Editing a minibinder against an ArsR family regulator

We start with a minibinder of 73 residues, built from two helices joined by a loop, that has no settled position on its target. That target is an ArsR family transcriptional regulator from Halobacteriales. All structures and binding effects here are computed, not measured, and may be mistaken.

Here is the target: MSDEDRRNEIVTLAVYPDTKDQWESAAQDDPDADSLSQLVRVAVNRYLRDRANGSSGEVSQEIHEQLTELNTQQEQLAQHLDGIKGQLTDVREAVTGEAVGPETEALADDIFEMLPSKKEAHTEPVISETADGVPAPEQGSIEWLSERLDVPRYQIQAALDHLQETTYAVSQTDDGRYYKEV

And here is the starting design: MIELNKKLMKRLDKIEEDISKIIQEIKKNEDLSEETKKLAEQAFKDMFKDAKQAVEMQIQSNQEFLKKILKKQ

In silico complex, binder last:
């Protein structure tokens, strides 16, 4: 392993704490490395050996392509996370201040058109299962409305709240299915 | 390089903070039904869960790539 003229020259690398933790974790999993310093030394020696042997441009190209793809994925994720702030604002506005805005009123109109009549809501339904054997949402439930309109449940509830505040023509059964009082 | 991973974690922390603020604002809103508040809170928690999972997957991929480089002959 070593002779009496041991490694006594120092190389210093500055890394962020998260990077250090990642490299230390990798060193623990690697049978060729006992420490972070040894992990780095082994990695550099492998790189130099591969380059000196010309082991193949194909291998270097494959690593380059994988690194490029990984970097692209990270940038796309970062852009997605930046976009989530806009999504948080949209959800907040849909729930709070914009519950009575034009989009909520349009949704409320669509819901009202779809709701079952009082008679239909009090008639025993046929068996409601999806193709997978999972129970299908019952007509007039929040889940049923959300699925048919392809709108999140919180928006459906806000629109139903609006309907019930602005008209007496919408009621619900004991088990939470909504219907028209006609 | 690894600066991007730290950037991702900071963004995740900020998303969590923003969600907490919005949830408190929603809880104070007297015009909203309790059902609407509960469903909105769940939507925000699901958004954060999805964002957290995506970040964790990316960090795991970075570790696996580093391991692959270190084991290559």
């Amino acid at each position: 392993m070593s002779d009496e003229d041991r490694r006594n020259e120092i190389v210093t690398l500055a890394v962020y704490p998260d990077t250090k933790d990642q490299w230390e974790s990798a060193a623990q999993d690697d049978p060729d490395a006992d420490s972070l310093s040894q992990l780095v030394r082994v990695a550099v020696n492998r790189y130099l050996r591969d380059r000196a042997n010309g082991s193949s441009g194909e291998v270097s190209q494959e690593i380059h392509e994988q690194l490029t793809e990984l970097n692209t994925q990270q940038e796309q994720l970062a852009q997605h996370l930046d976009g989530i702030k806009g999504q948080l604002t949209d959800v907040r506005e849909a729930v709070t201040g914009e519950a009575v805005g034009p989009e909520t009123e349009a949704l409320a109109d669509d819901i009202f058109e779809m709701l079952p009549s009082k008679k239909e809501a009090h008639t025993e339904p046929v068996i409601s299962e999806t193709a997978d054997g999972v129970p299908a949402p019952e007509q007039g439930s929040i889940e049923w409305l959300s699925e048919r309109l392809d709108v999140p449940r919180y928006q459906i509830q806000a629109a139903l709240d609006h309907l019930q505040e602005t008209t007496y023509a919408v009621s619900q059964t004991d088990d939470g299915r909504y219907y028209k009082e006609v | 390089m690894i600066e991007l991973n730290k950037k991702l974690m900071k963004r995740l922390d900020k998303i969590e903070e923003d969600i907490s603020k919005i949830i408190q604002e929603i809880k104070k809103n007297e015009d909203l039904s309790e059902e609407t508040k509960k469903l909105a809170e769940q939507a925000f928690k699901d958004m954060f869960k999805d964002a957290k999972q995506a970040v964790e997957m990316q960090i795991q991929s970075n570790q696996e790539f580093l391991k692959k480089i270190l084991k290559k002959q």

Each variant is made from the best design so far, which we call the working design, and is compared with it.

Our first variant combines p.Leu32Phe in the binder's loop with p.Ala54Leu and p.Gln58Ile in its second helix. With the binder's placement uncertain, we cannot say what the old residues touch. The combination is expected to hurt, and we drop it. The added hydrophobic bulk leaves the placement unresolved, so there are no contacts to explain the loss.

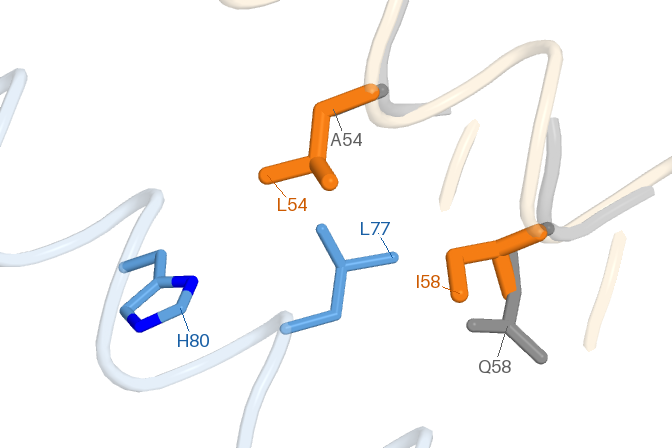
Edits p.Gln58Ile and p.Ala54Leu near target Leu77 and His80, with the old binder overlaid on the new pose, old side chains gray, new ones orange and target residues blue. These views use one predicted model apiece and draw its polar contacts as dashes; the description keeps to bonds found in a majority of the models.

Next come p.Leu8Met in the first helix and p.Thr36Ser in the second, again at residues without dependable partners. Predicted binding stays about level. Both edits are chemically mild, and the binder still finds no definite seat, so we stay with the starting design.

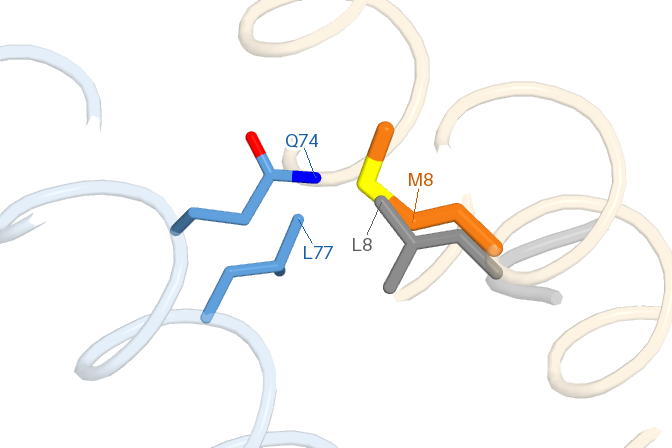
Edit p.Leu8Met near target Gln74 and Leu77, with the old binder overlaid on the new pose.

Now take p.Ala43His, at a small second-helix residue whose contacts are likewise unknown. This is expected to help, and it becomes the working design. The binder now has a credible pose, with His43 against target Pro152 and Tyr154. A histidine ring can plausibly rest on those two rings where alanine's methyl group falls short.

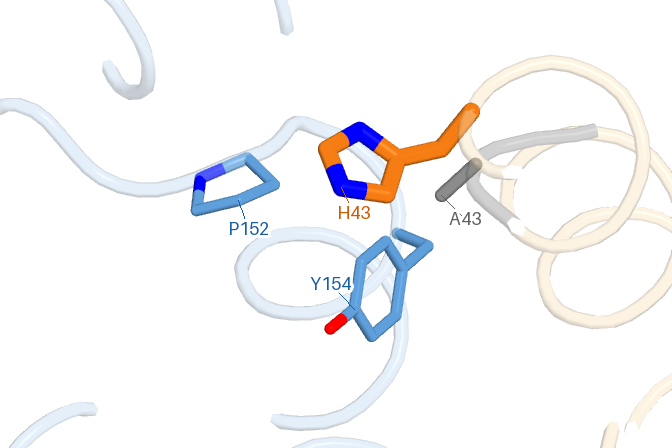
Edit p.Ala43His beside target Pro152 and Tyr154.

In the first helix, binder Glu25 forms a salt bridge with target Arg92, and p.Glu25Arg reverses its charge. We expect this to hurt, so the glutamate stays. The pose becomes uncertain again, perhaps because two positive side chains now repel each other.

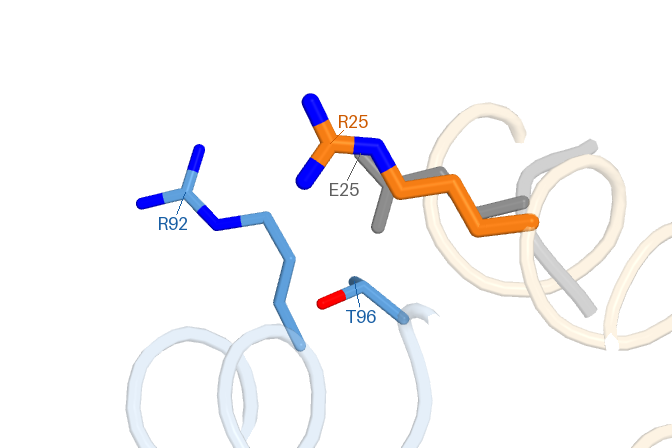
Edit p.Glu25Arg with target Arg92 and Thr96.

We then pair p.His43Met with p.Gln58Ser. The histidine rests on target Pro152 and Tyr154, the glutamine on target Gln74 and Leu77. Together the edits are expected to make little difference, and neither is kept. The binder shifts: Met43 meets target Val91, while binder Ser58 and Asn5 hydrogen-bond to target Gln74. Meanwhile, the early part of the second helix loses contacts with target Tyr154 and Ala158, so gains and losses may cancel.

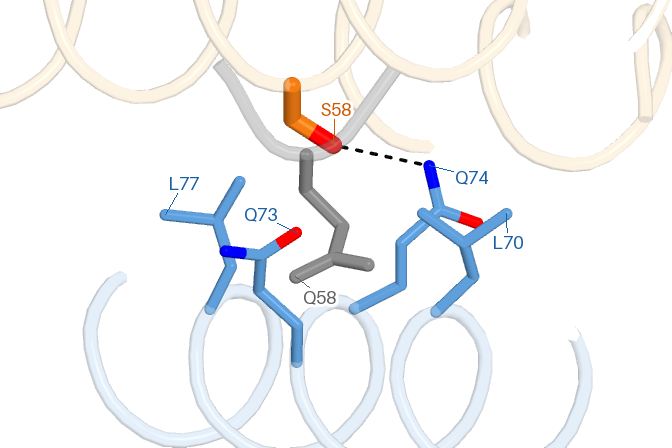
Edit p.Gln58Ser among target Leu70, Gln73, Gln74 and Leu77.

With p.Glu25Met, we replace the salt-bridge partner of target Arg92 with an uncharged side chain. The prediction hardly moves, and Glu25 remains. Methionine lies along target Arg92, Val95 and Thr96, and binder Asp18 gains a salt bridge to target Lys85. The original bridge therefore looks replaceable, which suggests that arginine's trouble goes beyond losing it.

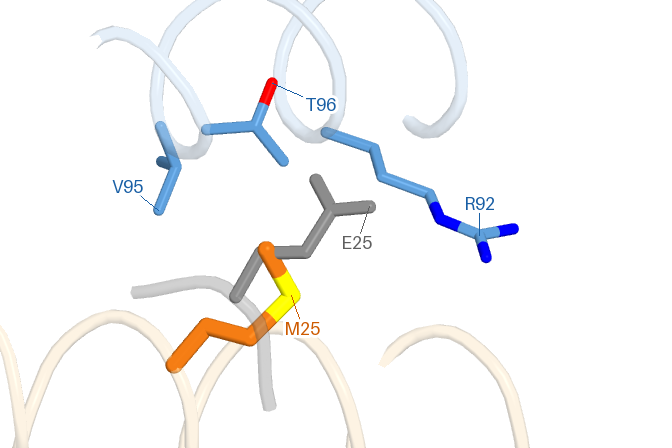
Edit p.Glu25Met with target Arg92, Val95 and Thr96.

Binder Leu8 sits against target Gln74, Leu77 and Ala78, and p.Leu8Ile changes only its branching. The edit is expected to hurt, and we leave it behind. The binder no longer has a reliable placement. Branching next to the backbone may fit poorly where these helices meet.

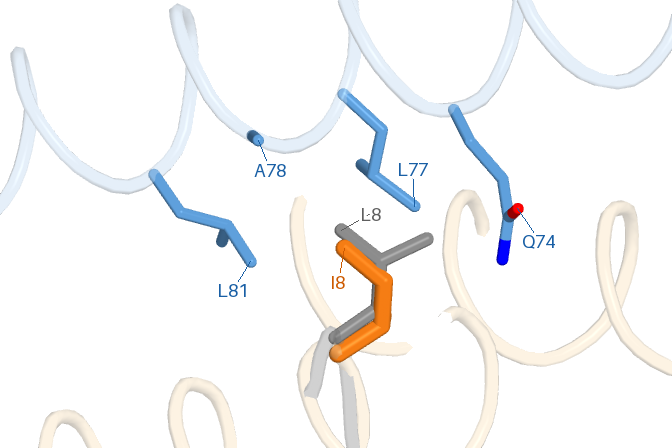
Edit p.Leu8Ile facing target Gln74, Leu77, Ala78 and Leu81.

At the same spot, p.Leu8Asn trades the leucine touching target Gln74, Leu77 and Ala78 for a small amide. This is expected to help greatly, and we carry it forward. Asn8 hydrogen-bonds to the backbone of target Gln74 while fitting against Leu77, Ala78 and Leu81. Elsewhere, binder Arg11, Gln58 and Leu70 pick up target Ala78, Gln73 and Leu39, respectively. A hydrogen bond is directional, so it may fix the alignment of the helices in a way leucine cannot.

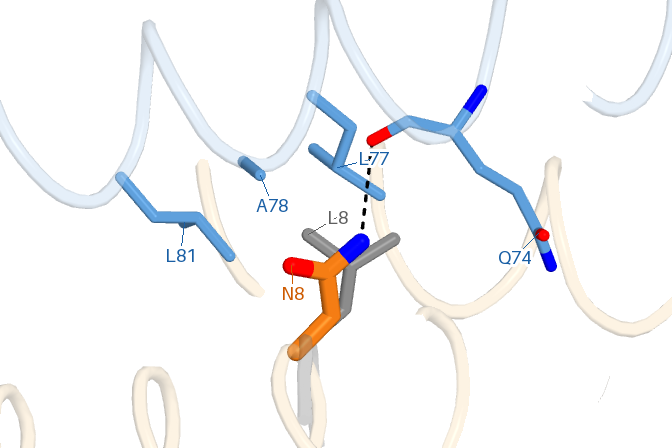
Edit p.Leu8Asn facing target Gln74, Leu77, Ala78 and Leu81.

One turn along, we try p.Arg11Trp. The arginine lies across target Ala78, Leu81 and Asp82, forming a salt bridge with the aspartate. Tryptophan is expected to hurt, so arginine stays. The ring retains only target Leu81, and binder Asn8 loses its packing. The likely cost is both a missing charge pair and a disturbed neighbour.

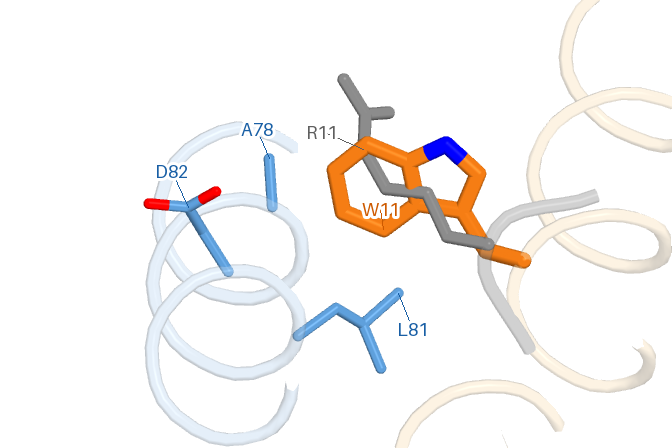
Edit p.Arg11Trp near target Ala78, Leu81 and Asp82, with the old binder overlaid on the new pose.

Now consider p.Glu3Lys, p.Ile22Leu and p.Phe65Tyr together. In the binder's first helix, Glu3 has no lasting partner and Ile22 touches target Leu88 and Arg92; in the second, Phe65 covers target Ile63, Gln66, Leu67 and Leu70. We expect the set to help, and all three enter the working design. Lys3 remains free, Leu22 meets target Val91 and Arg92, and Tyr65 keeps the same neighbours. These modest changes do not reveal which edit matters.

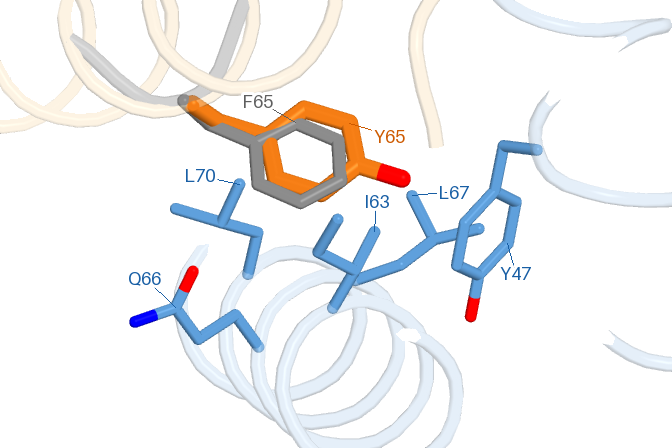
Edit p.Phe65Tyr among target Tyr47, Ile63, Gln66, Leu67 and Leu70.

Binder Gln58 now leans on target Gln73, Gln74 and Leu77, and p.Gln58Arg makes it longer and positive. This edit is expected to hurt and is set aside. Arginine keeps those neighbours and hydrogen-bonds to Gln73, while binder Asn5 and Asn8 gain bonds to target Gln74. Farther along, however, binder Tyr65, Lys68 and Leu70 lose target Ile63, Gln66 and Leu39, respectively. Local gains seem to come at the expense of the helix's far end.

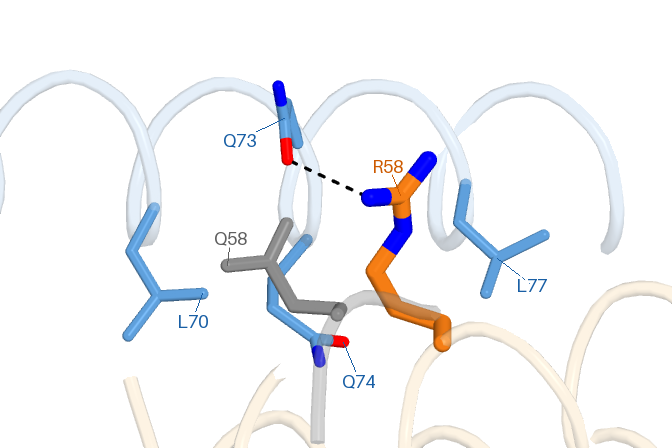
Edit p.Gln58Arg among target Leu70, Gln73, Gln74 and Leu77.

Another variant joins p.Gln58Arg, at that same patch, to p.Glu35Asp, which shortens a second-helix residue touching target Gln157. The pair is also expected to hurt, and we keep neither. Asp35 still reaches Gln157, while Arg58 bonds to target Gln73 and touches Leu77 but leaves Gln74. Given its result alone, arginine is the likelier cause.

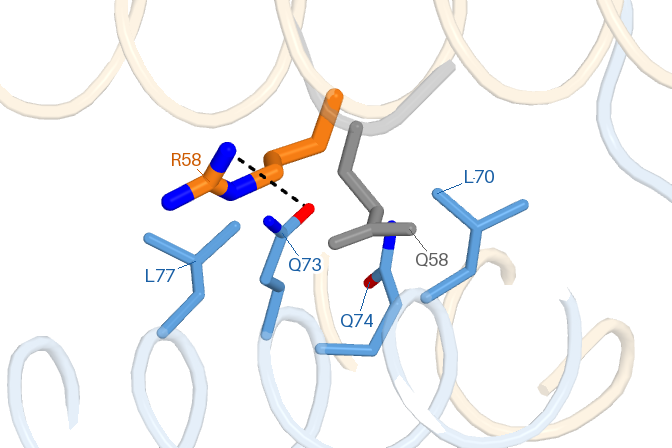
Edit p.Gln58Arg in the paired variant, with target Leu70, Gln73, Gln74 and Leu77.

Back in the first helix, p.Asn8Val puts a small hydrophobic residue in place of the amide that bonds to the backbone of target Gln74 and touches Leu77, Ala78 and Leu81. This is expected to hurt badly, and asparagine stays. Valine only brushes target Gln74, Leu77 and Leu81, and the binder moves. Its second helix finds some new contacts, but binder Arg11 no longer rests against target Leu81 and Asp82. Valine's side chain cannot make the hydrogen bond and branches like isoleucine's; both probably count against it.

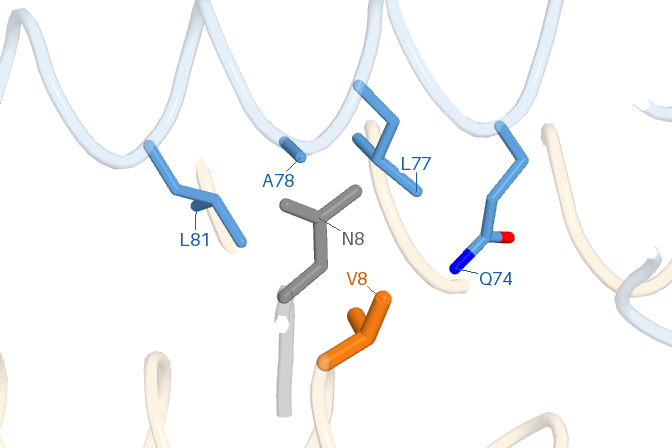
Edit p.Asn8Val facing target Gln74, Leu77, Ala78 and Leu81.

Suppose we combine p.Leu32Tyr, p.Met47Leu and p.Gln58Arg. The loop leucine has no consistent contact, the second-helix methionine touches target Ile84, and the glutamine meets target Gln73, Gln74 and Leu77. Expected binding is about unchanged, so the working design stands. Tyr32 grazes target Val95, Ala99 and Ala158, and Leu47 keeps Ile84. Arg58 again bonds to target Gln73 as binder Tyr65 and Lys68 lose contacts. The other edits may offset the arginine, though we cannot separate them.

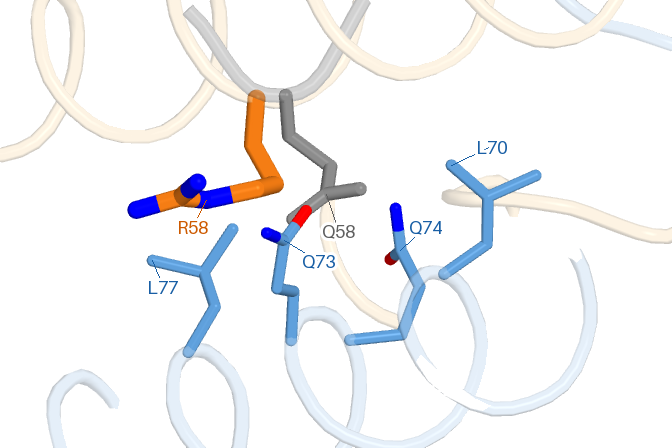
Edit p.Gln58Arg in the three-edit variant, with target Leu70, Gln73, Gln74 and Leu77.

We also pair p.Leu32Tyr, at that unengaged loop position, with p.Gln42Glu, where a second-helix glutamine just reaches target Arg153. These edits are expected to help, and both join the working design. Tyr32 settles against target Val95 and Ala158, and Glu42 forms a salt bridge with Arg153. Binder Tyr65 also gains a hydrogen bond to the backbone of target Ile63. The ring's reach and the new charge pair could each contribute, but neither is tested alone.

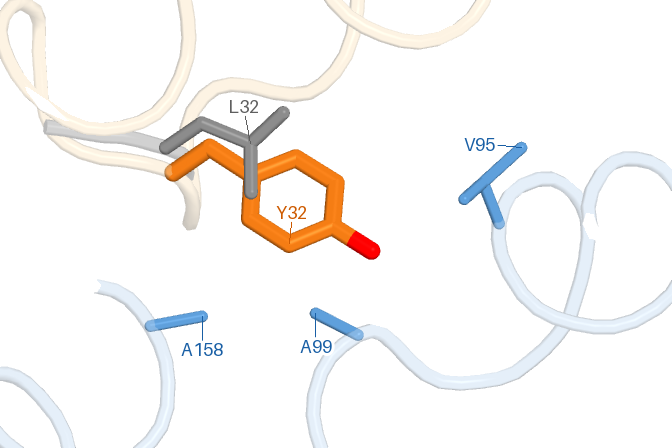
Edit p.Leu32Tyr beside target Val95, Ala99 and Ala158.

Then come p.Glu25Met and p.Lys72Leu. Binder Glu25 now skims target Val95 and Thr96, while Lys72, at the end of the second helix, lightly contacts target Val59, Glu62 and Ile63. We expect the pair neither to help nor to hurt, and do not adopt it. Met25 lies against target Arg92 and Leu72 against target Ile63, contacts perhaps too peripheral to matter.

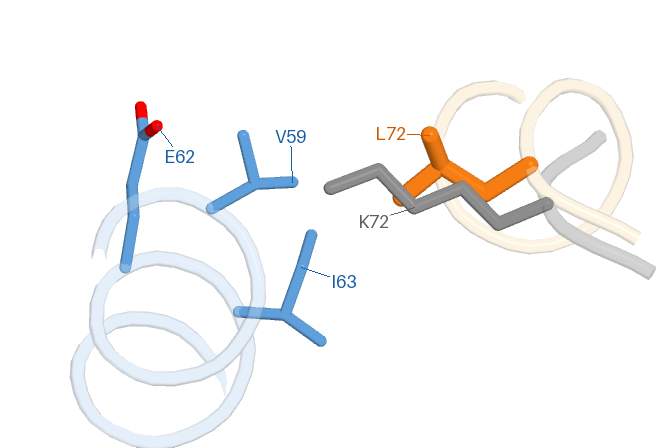
Edit p.Lys72Leu near target Val59, Glu62 and Ile63.

Near the binder's amino terminus, p.Ile2Leu reshapes a side chain that touches target Leu13. Predicted binding holds roughly steady, and we retain isoleucine. Leucine has no regular partner, which suggests that this contact contributes little.

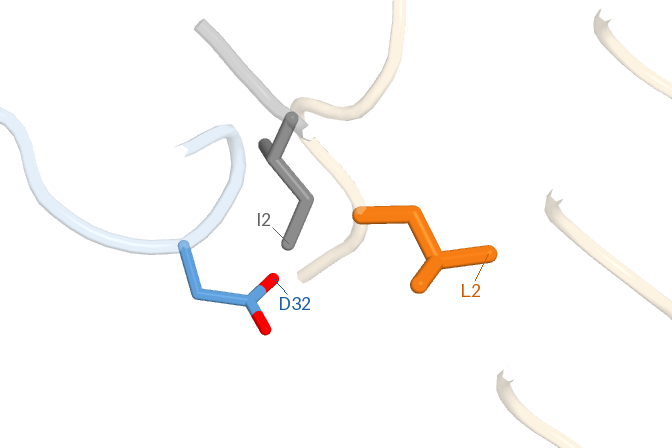
Edit p.Ile2Leu with target Asp32, and the old binder overlaid on the new pose.

Nearby, binder Leu4 rests on target Gln74, and p.Leu4Thr makes it smaller and polar. Little change is expected, so leucine remains. Threonine still touches Gln74, which may be all this position needs. Binder Lys21 comes close to the similarly charged target Arg92, without an evident net cost.

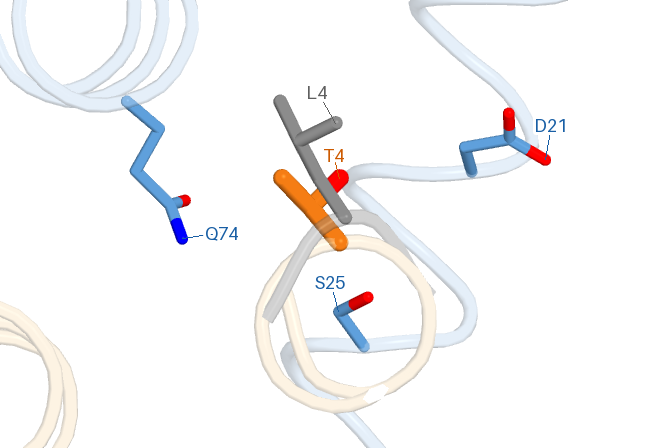
Edit p.Leu4Thr with target Asp21, Ser25 and Gln74, and the old binder overlaid on the new pose.

The best design overall carries p.Glu3Lys, p.Leu8Asn, p.Ile22Leu, p.Leu32Tyr, p.Gln42Glu, p.Ala43His and p.Phe65Tyr. It is predicted to bind far better than the starting design, through a confidently modelled interface.

Here is its sequence: MIKLNKKNMKRLDKIEEDISKLIQEIKKNEDYSEETKKLAEEHFKDMFKDAKQAVEMQIQSNQEYLKKILKKQ

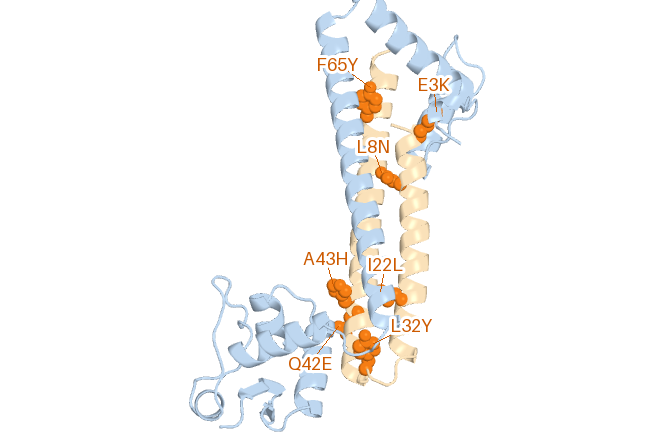
The whole final complex, with the target pale blue, the binder pale orange and side chains that differ from the start as orange spheres.

So what does this target want? The predictions favor a binder that follows its long helix, covering target Leu77, Leu81, Ile84, Leu88 and Val91 with hydrophobic residues such as binder Ile15, Ile19, Leu22, Phe44, Met47 and Val55. The strongest preference is for asparagine at binder position 8, bonding to the target's backbone, with Arg11 beside it pairing with target Asp82.

Around the target's second patch, they favor histidine over alanine at binder position 43, against target Pro152 and Tyr154. They also favor binder Tyr32 and Glu42 as a pair, one aromatic and one acidic. Toward the other end, binder Gln58 and an aromatic ring at position 65 lie along the target's helix, though the case for tyrosine rests on a combined edit.

The predictions argue against valine or isoleucine at binder position 8, tryptophan at 11, and arginine at 25 or 58. They favor hydrophobic coverage supported by well-placed polar contacts, and extra hydrophobicity at the edge brings no clear gain.